# Recognizing a mixed surface on an archaeal peroxiredoxin

A surface that sets exposed hydrocarbon beside charged groups poses a double problem: a partner must cover the nonpolar side chains closely without stranding the charges away from water. The target here, an archaeal peroxiredoxin family protein, offers such a surface to a 64-residue minibinder. All structures are computed, and every verdict on binding is a prediction drawn from the modeled interface, not a measurement.

Target: MFLFCLLQRLSMAKKMFVKFVSDPAHDRMKSIVGLACAAQAVNDGHDVSVFFAAAGVRLLDPQFLVELESQMGADSTMVHGFMDALLDGADLHCSFGSVKATLGHSEGDGALYVPDDKIAWSGPPGVVALSTASDVQLVY

Starting binder: QRRSRRSLEERQQGKKEFEARFLEELKKVKNPEEAKAKLEEFGEDYPREGRAFARRVKVALAQQ

A model of the two together, with the target as the first chain:
């Protein structure tokens, strides 16, 4: 009974692929909603992969996250809370080209909010592979 | 210098291998307390590719 119920709940998980491509400096609420929904998918027990690309890589900038969160209220910890849930429970990916073009960083610089050993650096082939392997895709 | 750049395929394979191994261990437990103990036994030894799966097991246990 116990093991069957546990295994059944694990088998009900969806493979979810969440992409962040929009510029959060332009549309903050879209990005915050995206982070909240991705974090919710993790907390619901889904197999979540996240890919930051284009201007969406600003969500990986520690200073930008501080600024974004402050706009939710002076004492808010909500945005870092969502990011930490993804760091703990999702497979994280970023575009090496986008990070360099937008943030000026390369793999190994240690400049991102997410440690280098907890995020995969990829590009268009990785986006396609994750997309074709997923059940559900969300794009923000 | 050469960074360890595991391909997406290598990361996904490592994830599948950890999940299979951990599922075999879960088949040995009889109740939630034993499952939690098994998660604690693996503790900080989770490989990077296995952390998300361990979290999903914790979520599934909390929902029972």
């Amino acid at each position: 009974m116990f093991l069957f119920c546990l295994l059944q709940r694990l088998s009900m998980a969806k493979k979810m692929f969440v992409k962040f491509v929009s510029d959060p400096a332009h549309d903050r609420m879209k990005s915050i909603v995206g982070l909240a929904c991705a974090a919710q998918a993790v907390n619901d027990g889904h197999d979540v992969s996240v890919f930051f690309a284009a201007a969406g890589v600003r969500l990986l900038d520690p200073q930008f996250l501080v600024e974004l969160e402050s706009q939710m209220g002076a004492d808010s910890t909500m945005v870092h809370g969502f990011m930490d849930a993804l760091l703990d429970g999702a497979d994280l990916h970023c575009s090496f080209g986008s990070v360099k073009a937008t943030l000026g960083h390369s793999e190994g610089d240690g400049a991102l909010y997410v440690p280098d050993d907890k995020i995969a650096w990829s590009g268009p082939p990785g986006v396609v592979a994750l997309s074709t392997a997923s059940d559900v895709q969300l794009v923000y | 210098q050469r960074r360890s750049r595991r391909s997406l395929e290598e990361r996904q394979q490592g994830k599948k291998e950890f999940e299979a191994r951990f599922l075999e261990e879960l088949k040995k437990v009889k109740n939630p307390e034993e499952a939690k103990a098994k998660l604690e036994e693996f503790g900080e030894d989770y490989p990077r590719e296995g952390r998300a799966f361990a979290r999903r097991v914790k979520v599934a246990l909390a929902q029972q």

Initially, all three binder helices meet the target's N-terminal helix, around F2, L6 and L10. Binder helix 3 also crosses a polar region comprising target N43 to D47 and D88.

## Around the target's N-terminal helix

The first variant, L26F, gives a predicted loss. Binder L26, in helix 1, rests against target L6, whereas the phenylalanine variant cannot be placed reliably. Both side chains are nonpolar, so the ring's size or shape may be at fault.

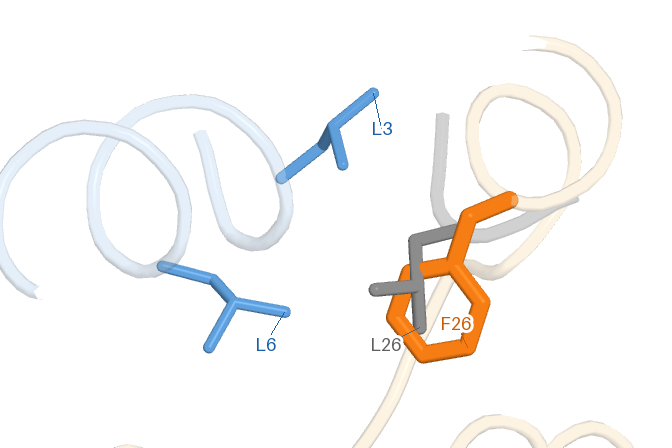
L26F beside target L3 and L6, with the old side chain gray, the new one orange and target residues blue. Throughout, dashed lines are the polar contacts of just the one model drawn; only those that persist from model to model count as bonds in the text.

A60Y comes out behind in the prediction. Binder A60, in helix 3, lays its methyl group against target L10. With tyrosine the binding geometry is uncertain, perhaps because a phenol ring cannot fit so close an approach.

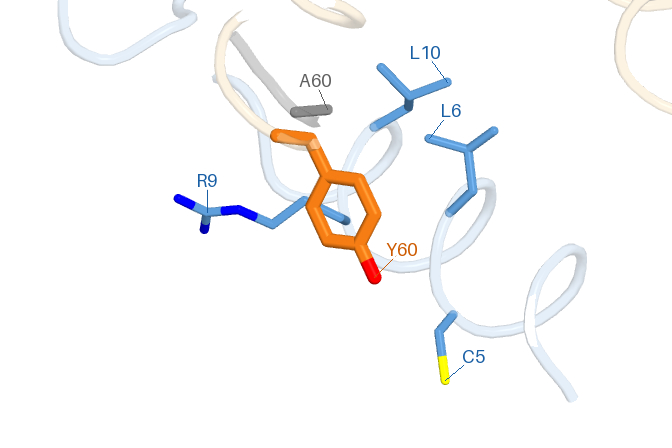
A60Y with target C5, L6, R9 and L10.

R5N/F53D/R55L is a poorer predicted binder. Originally, binder loop residue R5 contacts target E107, while in helix 3, F53 grazes target L10 and R55 hydrogen-bonds to target N43 and pairs with D88. Leucine can make neither polar bond, and aspartate brings charge near hydrocarbon. Either could hurt, but no dependable complex emerges to distinguish them.

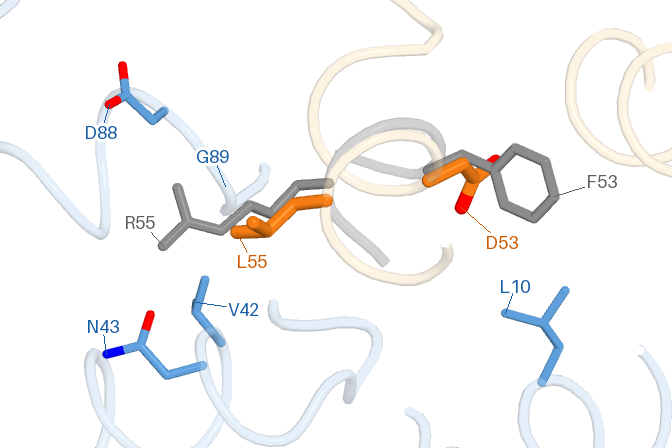
R55L and F53D with target L10, V42, N43, D88 and G89.

A predicted loss follows L26H/V59L/A60V. Histidine makes the partner of target L6 more polar, leucine enlarges binder V59 where it lies along target N43, D44 and G45, and valine adds branching beside target L10. Crowding is plausible, although the new contacts are unresolved.

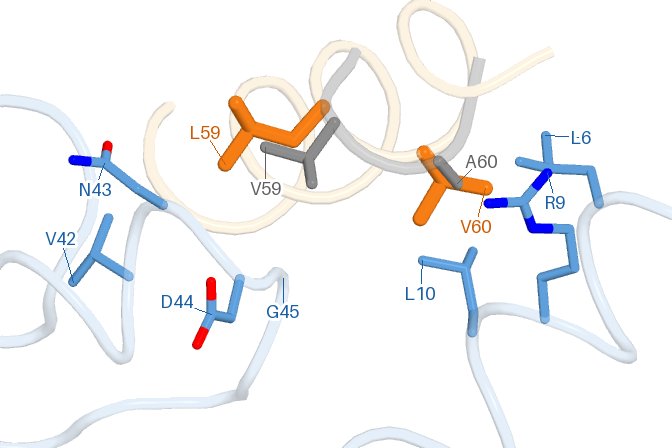
V59L and A60V near target L10 and V42 to G45.

K30E/A60L/L61F falls behind in the prediction. Binder K30, in a loop, only brushes target F2, while A60 meets target L10 and L61 nestles against target F2 and L6. The variant has no trustworthy placement, but its loss fits the idea that this end of helix 3 has little spare room.

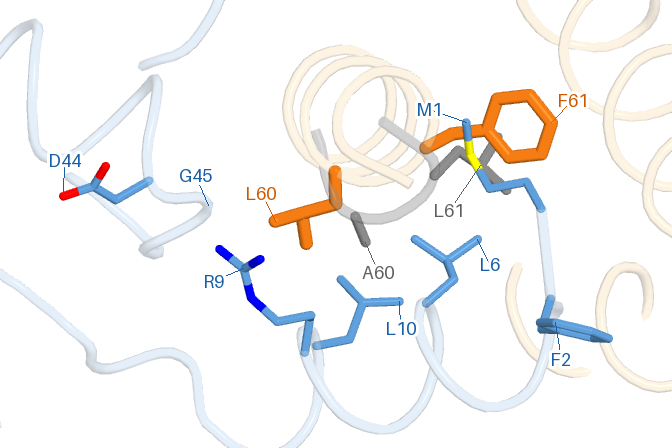
A60L and L61F near target F2, L6, R9 and L10.

L26A/N31S/R55K makes a poorer predicted binder. Alanine shortens the side chain that reaches target L6, serine alters a loop position skimming target F2, and lysine keeps the positive charge that faces target D88. Lost nonpolar packing is a reasonable suspect, but the new arrangement is uncertain and no mutation is isolated.

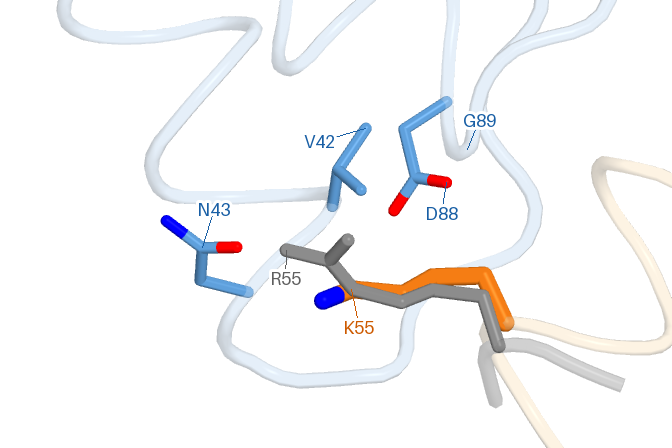
R55K with target V42, N43, D88 and G89.

N31I alone produces a large predicted loss. Binder N31 makes only glancing contact with target F2, and the isoleucine variant finds no convincing position on the target. So slight a contact does not explain the result; an effect on the loop leading into helix 2 is possible.

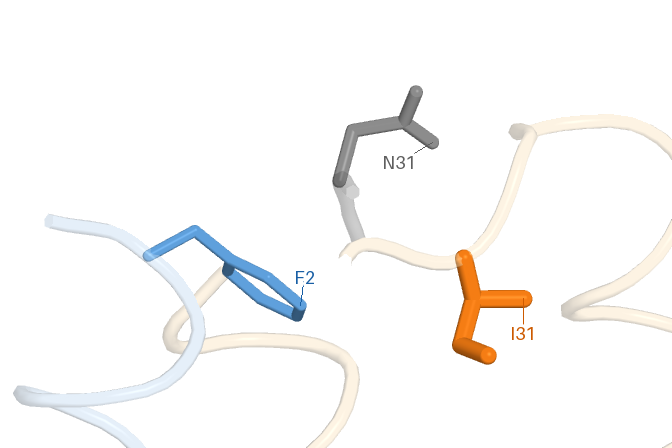
N31I near target F2, with the variant laid onto the earlier design's pose.

## Helix 3 and the polar region

K27M/R55Y/V59N leaves predicted binding about level, so the starting binder remains the best design so far. Binder M27 brushes target L7 as well as the L3 that lysine reached. Binder Y55 trades arginine's polar bonds for packing against target V42, D88 and G89, while N59 retains only a light touch on target N43. Binder R5, R56 and A60 lose contact with target E107, H46 and L10, respectively. The ring's packing may offset these losses.

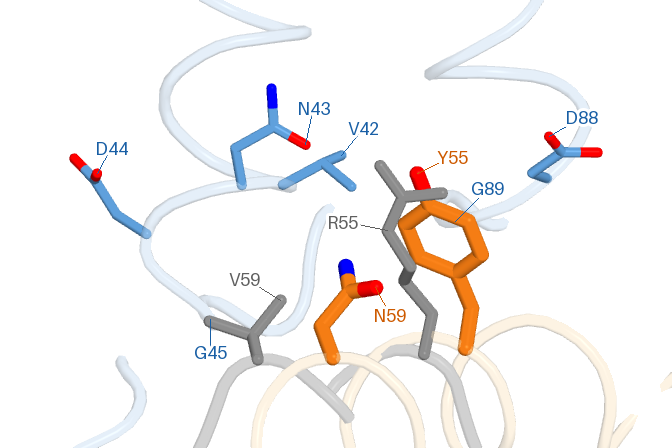
R55Y and V59N with target V42 to G45, D88 and G89.

K27I/R56L/V57A comes out far behind in the prediction. Binder K27 merely skims target L3, but R56 lies along target G45, H46 and D47, and V57 meets target L10. Leucine removes positive charge near an aspartate, and alanine trims a nonpolar contact. Both could matter, though the variant cannot be positioned with confidence.

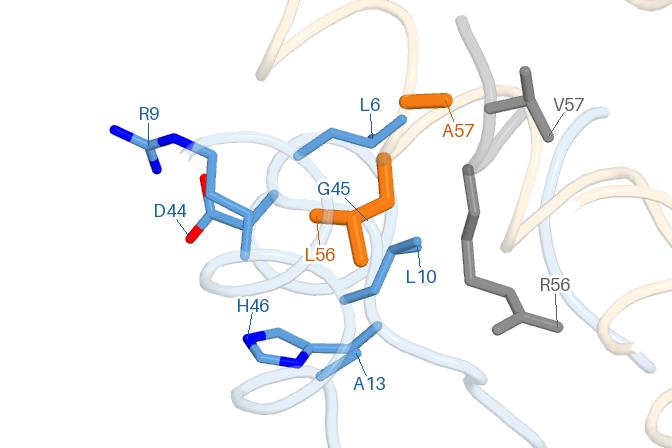
R56L and V57A near target L10, A13, G45 and H46.

Q12E/R48E/R55K brings a predicted gain and becomes the best design so far. Binder position 12 has no persistent target contact before or after. Binder R48 hydrogen-bonds to the backbone of target D117, whereas E48 lies against target K118, a plausible charge match. Binder K55 keeps the salt bridge to target D88 and contact with G89, exchanging the N43 hydrogen bond for packing against V42.

Elsewhere, binder R51 shifts its packing from target K118 to D88, R5 leaves target E107, and K15 loses its salt bridge to target D47. Credit cannot be divided, but R55K, earlier part of a losing variant, evidently does not preclude a gain.

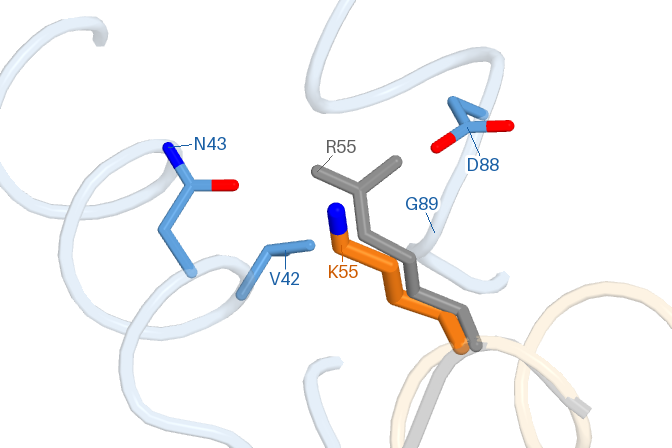
R55K among target V42, N43, D88 and G89.

## The binder's loops and neighboring helices

R3W/N31S/A54K is a better predicted binder and is carried forward. In the binder's N-terminal loop, R3 has no lasting partner, while W3 lightly touches target D117. Binder S31 grazes target F2 as asparagine did, position 54 stays unengaged, and A52 loses packing against target A90. These modest changes leave the gain unexplained.

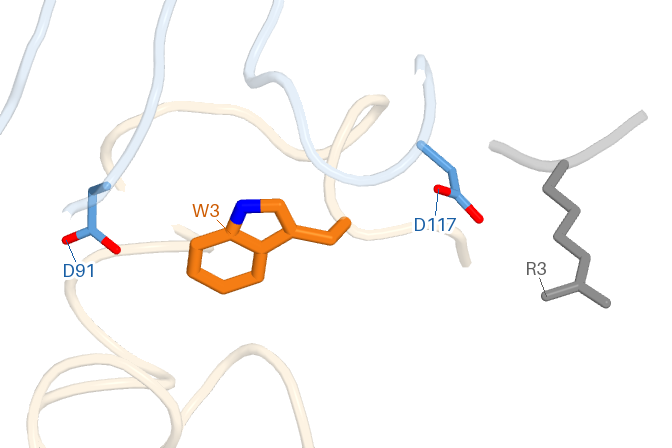
R3W near target D91 and D117, with the old binder laid onto the new pose.

With L23A/S31N/R56L, the predicted loss is large. Binder L23 lightly touches target L7 and L10, and S31 skims target F2; their replacements cannot be located reliably. R56L again accompanies a steep decline, suggesting that target G45 to D47 prefers arginine, although shrinking binder L23 could also weaken the fold.

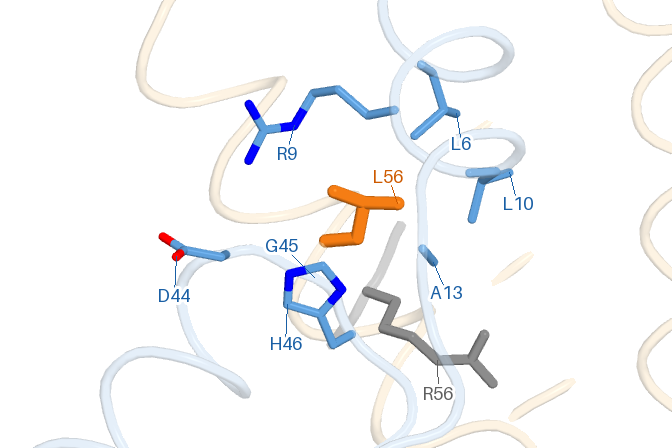
R56L near target L10, A13, D44, G45 and H46.

R6M comes out ahead in the prediction and is kept. Neither side chain at this binder loop position holds a target contact, but binder W3 now settles against target K118. The benefit seems indirect: removing a positive charge may ease the loop's approach to that lysine.

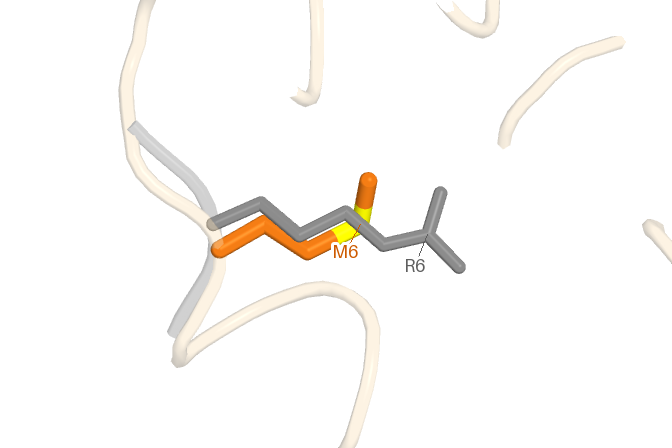
R6M, with no target residue close enough to be drawn.

V29M/P32K/A52L is a much poorer predicted binder. Binder M29 still grazes target F2, and K32 contacts it as proline did. Binder L52 presses against target G89, A90 and D91, which alanine only brushed. However, binder W3 and E48 lose packing against target K118, and binder R51 loses packing against target D88 and sits near the like-charged K118. Added bulk may disturb this network, though losing proline at the start of helix 2 could also contribute.

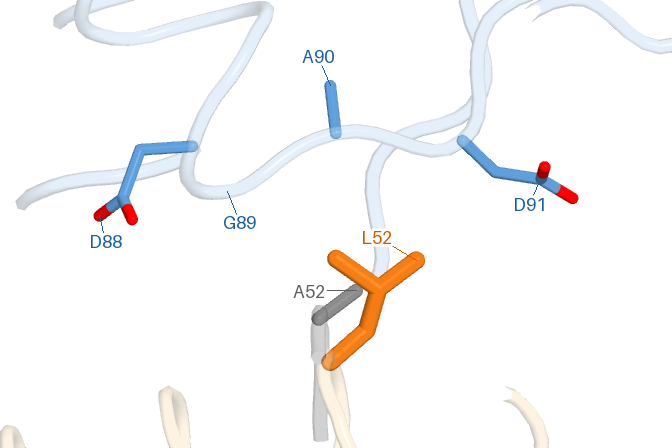
A52L with target D88, G89, A90 and D91.

K30T makes essentially no difference to predicted binding and is not kept. Threonine, like lysine, only skims target F2, consistent with a peripheral role for this binder loop position.

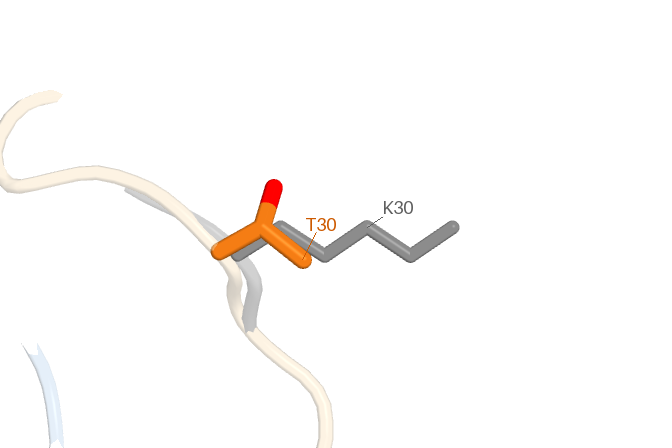
K30T, with no target residue near enough to appear.

L26V/K30T/E48D yields a predicted loss. Binder V26 meets target L3 instead of L6, T30 still skims target F2, and D48 keeps glutamate's salt bridge to target K118 without its packing. Binder R51 gains a salt bridge to target D91, and F53 gains packing against target L10. However, binder W3 leaves target K118, and binder K55 and R56 lose their salt bridges to target D88 and D47. Since K30T alone is neutral, the shorter side chains at 26 and 48 are the likelier causes.

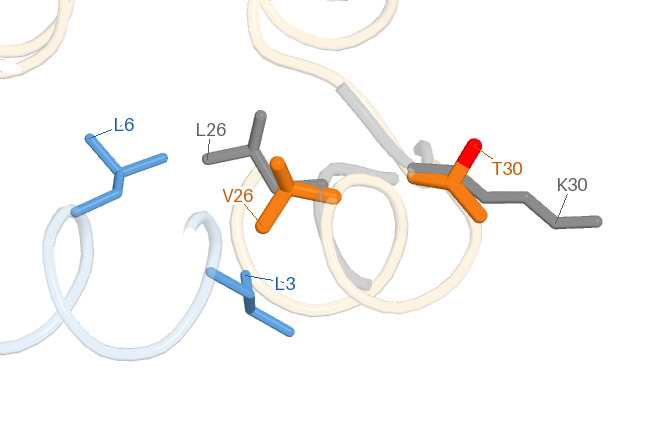
L26V and K30T with target L3 and L6.

## The interface as a whole

The best design overall carries R3W/R6M/Q12E/N31S/R48E/A54K/R55K. It is a far better predicted binder than the starting design, and its interface is modeled with confidence.

Final binder: QRWSRMSLEEREQGKKEFEARFLEELKKVKSPEEAKAKLEEFGEDYPEEGRAFKKRVKVALAQQ

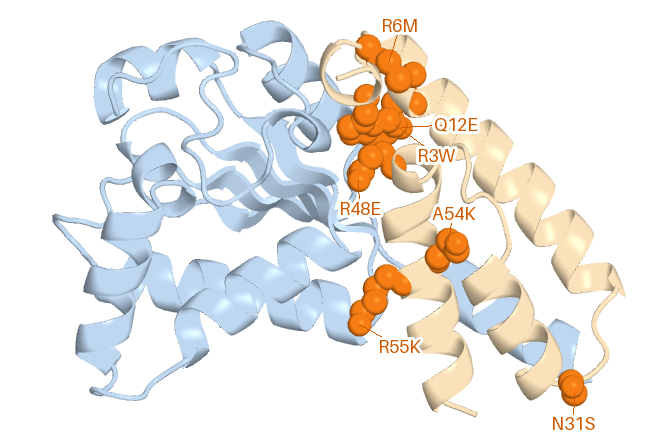
The final complex, with the target pale blue, the binder pale orange and side chains that differ from the start as orange spheres.

Against target F2, L6 and L10, the predictions favor nonpolar side chains of the original sizes: binder L26, P32, A35, V57, A60 and L61. The evidence is clearest for leucine at 26 and alanine at 60, where every variant with a replacement falls behind.

Across the polar region, they favor long, complementary side chains. Binder K15 pairs with target D91, E48 with target K118, K55 with target D88 and R56 with target D47. Binder R51 hydrogen-bonds to the target backbone at L87, D88 and A90, while binder V59 covers target N43 to G45. A less positive binder N-terminal loop, bearing W3 and M6, is also favored.

The predictions argue against bulk at binder position 60 and isoleucine at 31. On the weaker evidence of combined mutations, they also discourage leucine at 52 or 56 and a shorter acid at 48.